# Shaping a nanobody against YgiN

The starting design is a 124-residue nanobody set against a helical face of quinol monooxygenase YgiN from Actinomycetes. Every structure and outcome here is a computed prediction, and none has been measured in an assay.

Target sequence: MTVDRGQWTLLEAQPGKGDVLAEFLRECHGLAASETGTVAWLALRLSETTFGLLATFQGEPARRVHLAGAIPAGIAHAAGELLAGEPDSRPVDILGAT

Starting nanobody: QVQLVESGGGLVQPGGSLRLSCAASGFTLDDYIMGWFRQDPGKEREFVAALNDSIGFIAYADSVKGRFTISRDNAKNTLYLQMNNPKPEDTAVYYCARIKSLLNYDRVENVDYWGQGTQVTVSS

Residues are numbered sequentially along each chain, without an antibody numbering scheme. In the nanobody's CDR2, I55 lies against target E23, F57 against V20 and A59 against E81, which also forms a salt bridge with framework K65. In CDR3, L102 rests on target E23, F24 and E27, with a backbone hydrogen bond to E27. Its neighbor L103 meets target F24, E27, C28 and L31, while D106 lies against target H77 and hydrogen-bonds to it.

Each variant is built on the current lead, the best design so far, and compared with it. Mutations are always in the nanobody.

## The helix from V20 to L31

Q: What happens with I55L in CDR2?

A: The calculation has no real preference, so the starting design remains the lead. Leucine lies against target E23 just as isoleucine does. The two are hydrophobic isomers, and this contact seems indifferent to where the side chain branches.

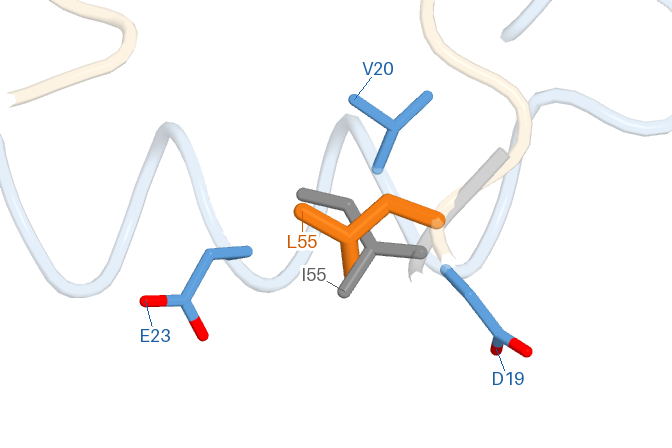
I55L near target D19, V20 and E23, with the old side chain gray, the new one orange and target residues blue. Dashes in these pictures mark polar contacts in a single prediction; the text counts only contacts that most of the models share.

Q: And the opposite swap in CDR3, L103I?

A: This variant is favored by the calculation and becomes the current lead. I103 keeps the contacts with target F24, E27, C28 and L31 and adds a backbone hydrogen bond to E27, although nanobody L102 stops packing against E27. Isoleucine branches next to the backbone, which may hold the loop in a shape suited to that bond while still covering a largely hydrophobic patch.

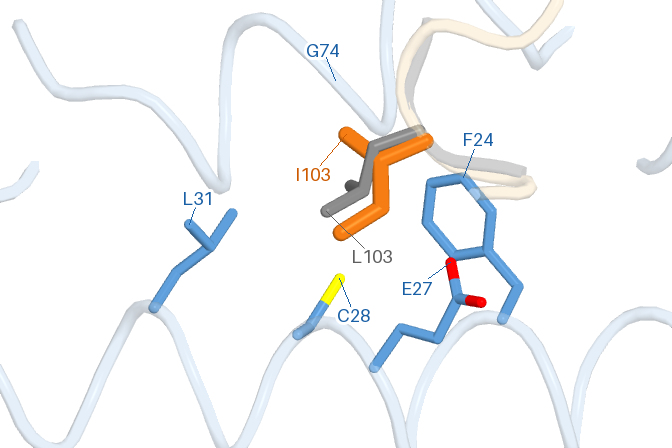
L103I with target F24, E27, C28, L31 and G74.

Q: How does I103N fare at the same position?

A: The calculation strongly disfavors it, and I103 stays. No reliable pose emerges, so there are no new contacts to read. Asparagine is not far from isoleucine in size, but its amide needs hydrogen-bond partners, and the side chains of target F24, C28 and L31 probably offer little to replace water.

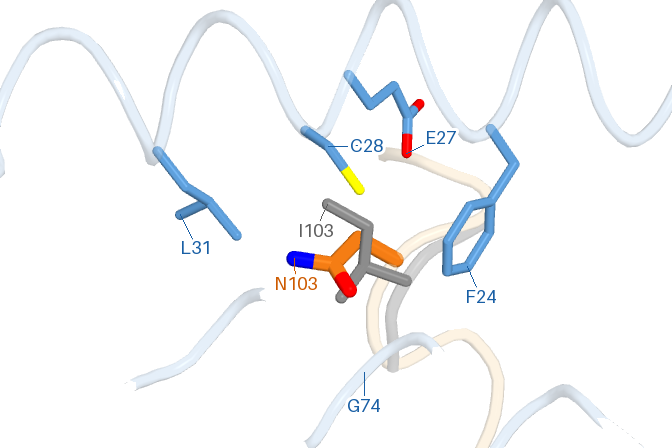
I103N overlaid on the earlier design's pose, with target F24, E27, C28, L31 and G74.

Q: What does F57Y do in CDR2?

A: It is heavily disfavored, and the lead is unchanged. F57 rests on target V20, whereas the tyrosine variant cannot be placed with confidence. The only addition is a hydroxyl, which may be awkward to accommodate beside a nonpolar surface.

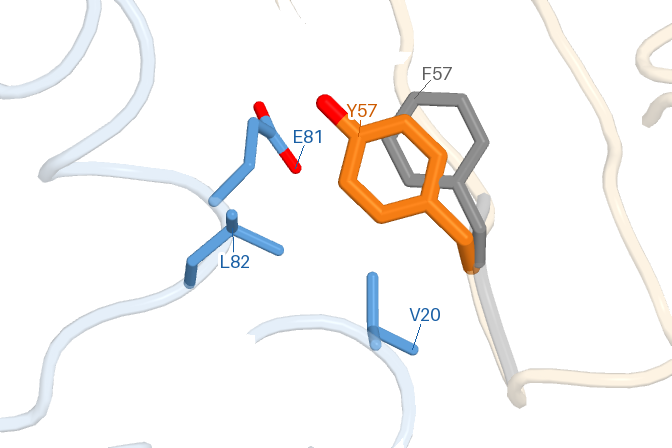
F57Y overlaid on the earlier design's pose, with target V20, E81 and L82.

## CDR3 and CDR2 across the helical face

Q: What comes of Y105W in CDR3?

A: The calculation favors it, and W105 is carried forward. Tyrosine only grazes target H77 and E81, while tryptophan settles against A78 and E81. Its broader ring system plausibly reaches surface that tyrosine leaves uncovered. Elsewhere in the nanobody, L102 regains its packing against target E27 and I55 loses a contact with V20.

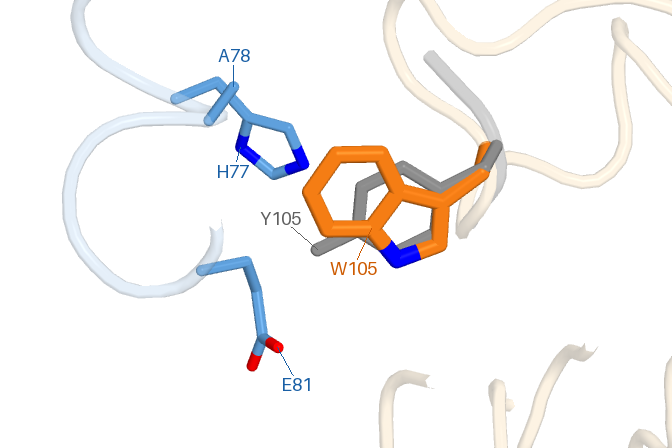
Y105W with target H77, A78 and E81.

Q: How is an aromatic ring received nearby, with L102F?

A: It is strongly disfavored, so L102 remains. Phenylalanine keeps target E23, F24 and the backbone hydrogen bond to E27, but trades packing on E27 for packing on V20. Nanobody S101 also loses its hydrogen bond to E27. The bulkier ring may be shifting the loop enough to disturb that neighboring bond.

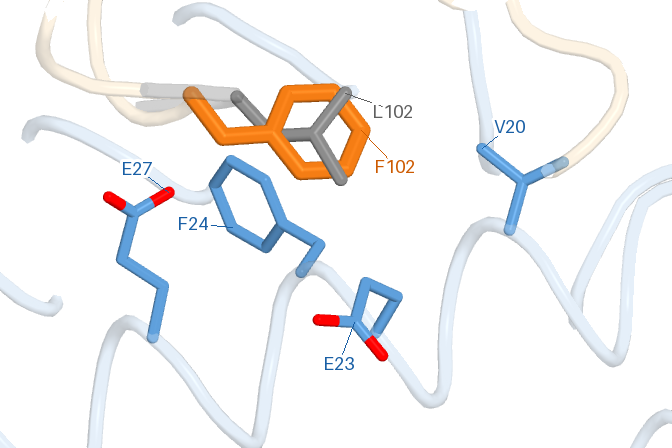
L102F with target V20, E23, F24 and E27.

Q: Back in CDR2, what about F57M?

A: The calculation disfavors this by a wide margin, and F57 stays. In the current lead, its ring touches target L82 as well as V20, but with methionine no dependable pose is found. Methionine is hydrophobic too, so the site may need the flat, rigid shape of the ring.

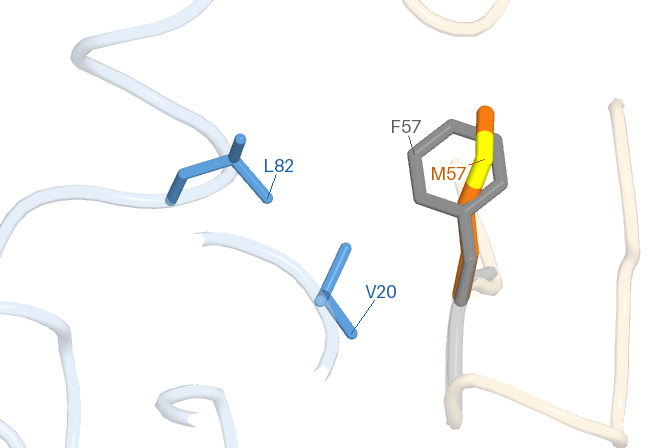
F57M overlaid on the earlier design's pose, with target V20 and L82.

Q: How does F57Y fare now that the lead carries W105?

A: Once again it is strongly disfavored and is dropped. This time there is a pose, and Y57 lies against target V20 and L82 just as F57 does. The contacts therefore do not explain the result, though the cost of putting a hydroxyl near nonpolar side chains remains a possibility.

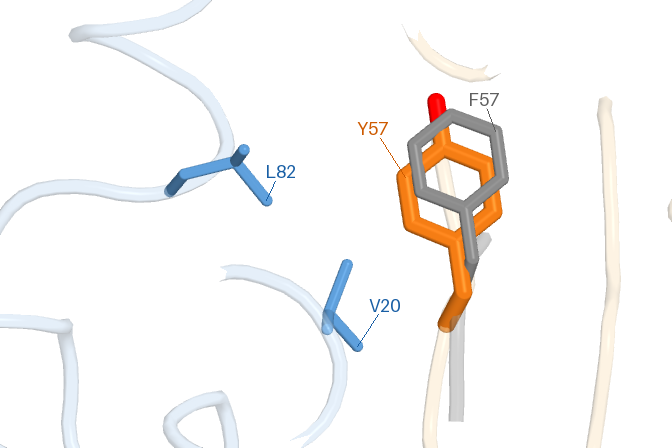
F57Y with target V20 and L82.

## CDR1 and CDR2 at the rim

Q: What if L29I in CDR1 is combined with N52K and A59S in CDR2?

A: The combination is favored by the calculation, and all three mutations enter the lead. Position 29 has no lasting target contact before or after. N52 has none either, while K52 just brushes target E23, whose charge is opposite to its own. S59 touches target E81 more lightly than alanine does. Meanwhile, nanobody I55 regains target V20, and K65 loses its salt bridge to E81. These mixed changes offer no clear explanation, and no single mutation can take the credit.

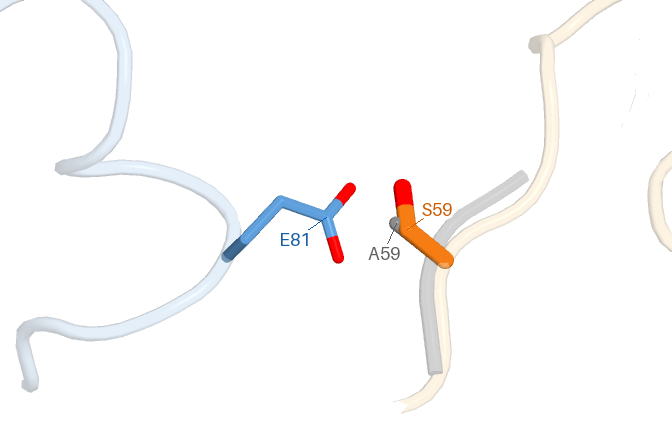
A59S with target E81.

## CDR3 along the helix bearing H77

Q: What is the effect of W105M in CDR3?

A: It is sharply disfavored, and the lead keeps W105. In the current lead, tryptophan spans target H77, A78 and E81, while the methionine variant yields no trustworthy pose. Taken with the tyrosine comparison, this suggests that the site rewards a large, flat surface that a slender chain cannot supply.

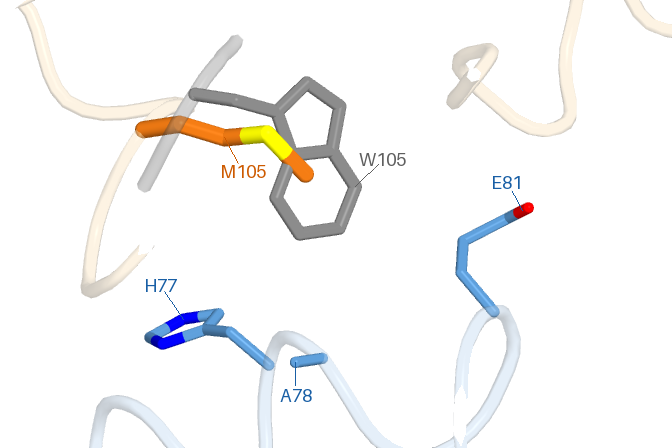
W105M with target H77, A78 and E81.

Q: One position earlier, what does N104Y bring?

A: This mutation is favored, giving a new lead. Asparagine scarcely reaches target H77. Tyrosine lies against G74 and H77 and hydrogen-bonds to the backbone of A73. Glycine has no side chain, so G74 probably lets the ring come close to the helix. Here a tyrosine finds a hydrogen-bond partner, something not seen at position 57.

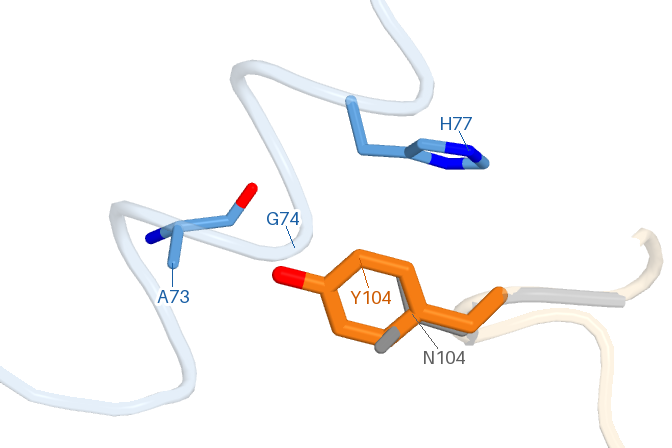
N104Y with target A73, G74 and H77.

Q: What happens when CDR3 takes L102V, Y104V and D106T together?

A: The calculation strongly disfavors the set, and none of it is kept. In the lead, L102 covers target V20, E23 and F24, Y104 engages A73, G74 and H77, and D106 hydrogen-bonds to H77. The variant has no convincing pose. Both valines shorten the loop's reach and threonine removes a charge, but the blame cannot be assigned to any one of them.

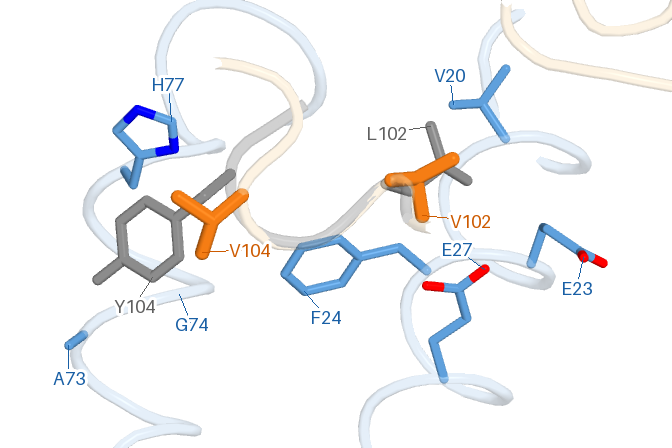
L102V and Y104V with target V20, E23, F24, E27, A73, G74 and H77.

## The edge of CDR2

Q: What does lengthening an acidic side chain with D53E do?

A: The variant is neither favored nor disfavored, so D53 stays. Neither residue makes a lasting contact with the target. With the charge preserved, the extra methylene apparently has little to affect.

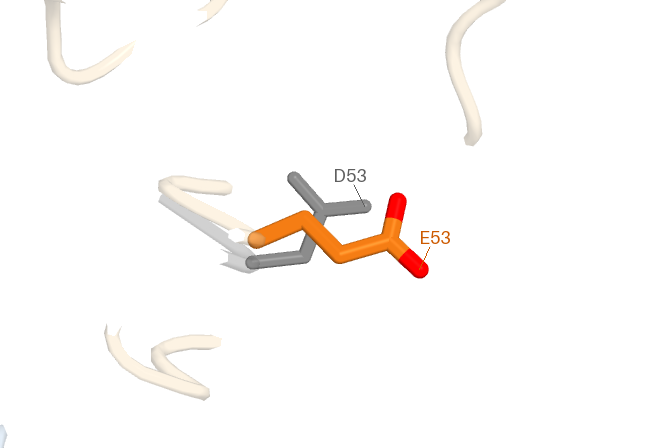
D53E, with no target residue close enough to be drawn.

Q: And restoring the original alanine with S59A?

A: The calculation rates it about level with the current lead, which keeps S59. In this lead, serine both rests on target E81 and hydrogen-bonds to it, while alanine retains only the packing. The bond seems to add little, perhaps because water can serve the glutamate equally well. This also suggests that serine is not the main reason the earlier triple mutation is favored.

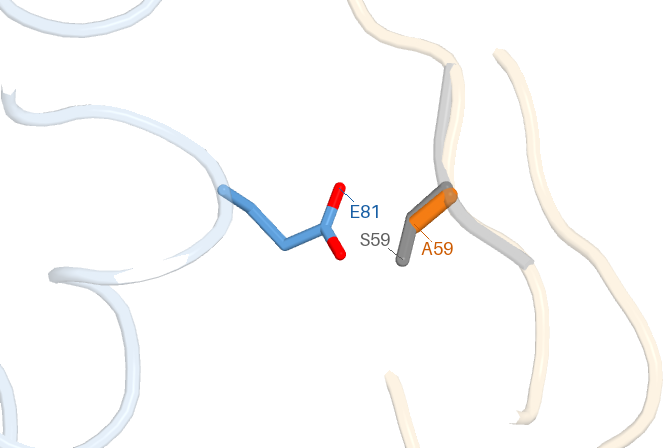
S59A with target E81.

## Position 104 beside G74

Q: How does the aliphatic replacement Y104L compare?

A: It is disfavored by the calculation, and Y104 is retained. Leucine still lies against target H77 but gives up G74 and the hydrogen bond to the A73 backbone. Hydrophobic contact with the histidine appears to do only part of tyrosine's job.

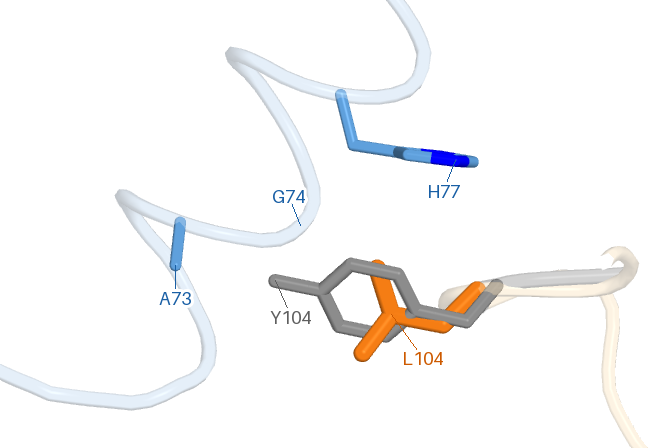
Y104L with target A73, G74 and H77.

Q: And the polar replacement Y104Q?

A: This one is strongly disfavored, so tyrosine stays. Glutamine only skims target H77, much like the original asparagine, and loses both A73 and G74. Nanobody I103 gains a backbone hydrogen bond to H77, which evidently does not compensate. An amide can form hydrogen bonds, but it seems to lack the ring's reach and packing surface.

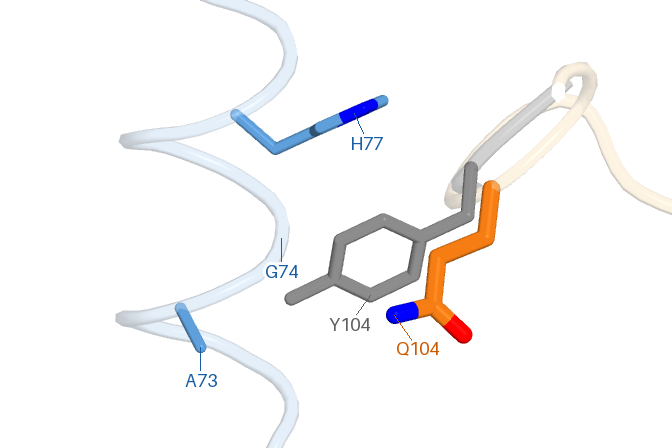
Y104Q with target A73, G74 and H77.

## What this surface asks of a binder

The best design overall carries L29I, N52K, A59S, L103I, N104Y and Y105W. The calculation strongly favors it over the start and predicts its interface with confidence, including the salt bridge between nanobody K65 and target E81.

Final nanobody: QVQLVESGGGLVQPGGSLRLSCAASGFTIDDYIMGWFRQDPGKEREFVAALKDSIGFISYADSVKGRFTISRDNAKNTLYLQMNNPKPEDTAVYYCARIKSLIYWDRVENVDYWGQGTQVTVSS

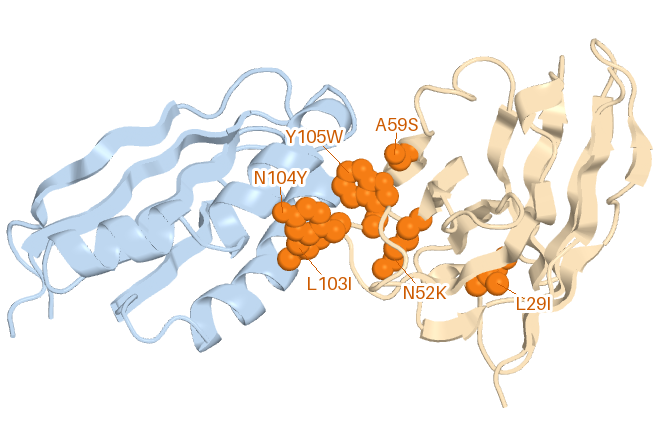
The whole final complex, with the target pale blue, the nanobody pale orange and side chains that differ from the start as orange spheres.

The predictions favor a CDR3 that lays aliphatic side chains on one target helix and aromatic rings on the other. Leucine at 102 suits target V20, E23 and F24, and isoleucine at 103 suits the patch around F24, C28 and L31. Tyrosine at 104 covers target G74 and H77 while bonding to the A73 backbone, and tryptophan at 105 spreads over H77, A78 and E81. Hydrogen bonds from nanobody S101 and the L102 backbone to target E27, and from D106 to H77, frame this core.

In CDR2, the predictions favor phenylalanine at 57 against target V20, while tolerating conservative swaps at 53, 55 and 59. They argue against tyrosine or methionine at 57, phenylalanine at 102, a polar amide at 103, and giving up the rings at 104 and 105. Hydrophobicity alone does not appear to be enough on this target: each side chain also needs the shape that fits its patch of helix.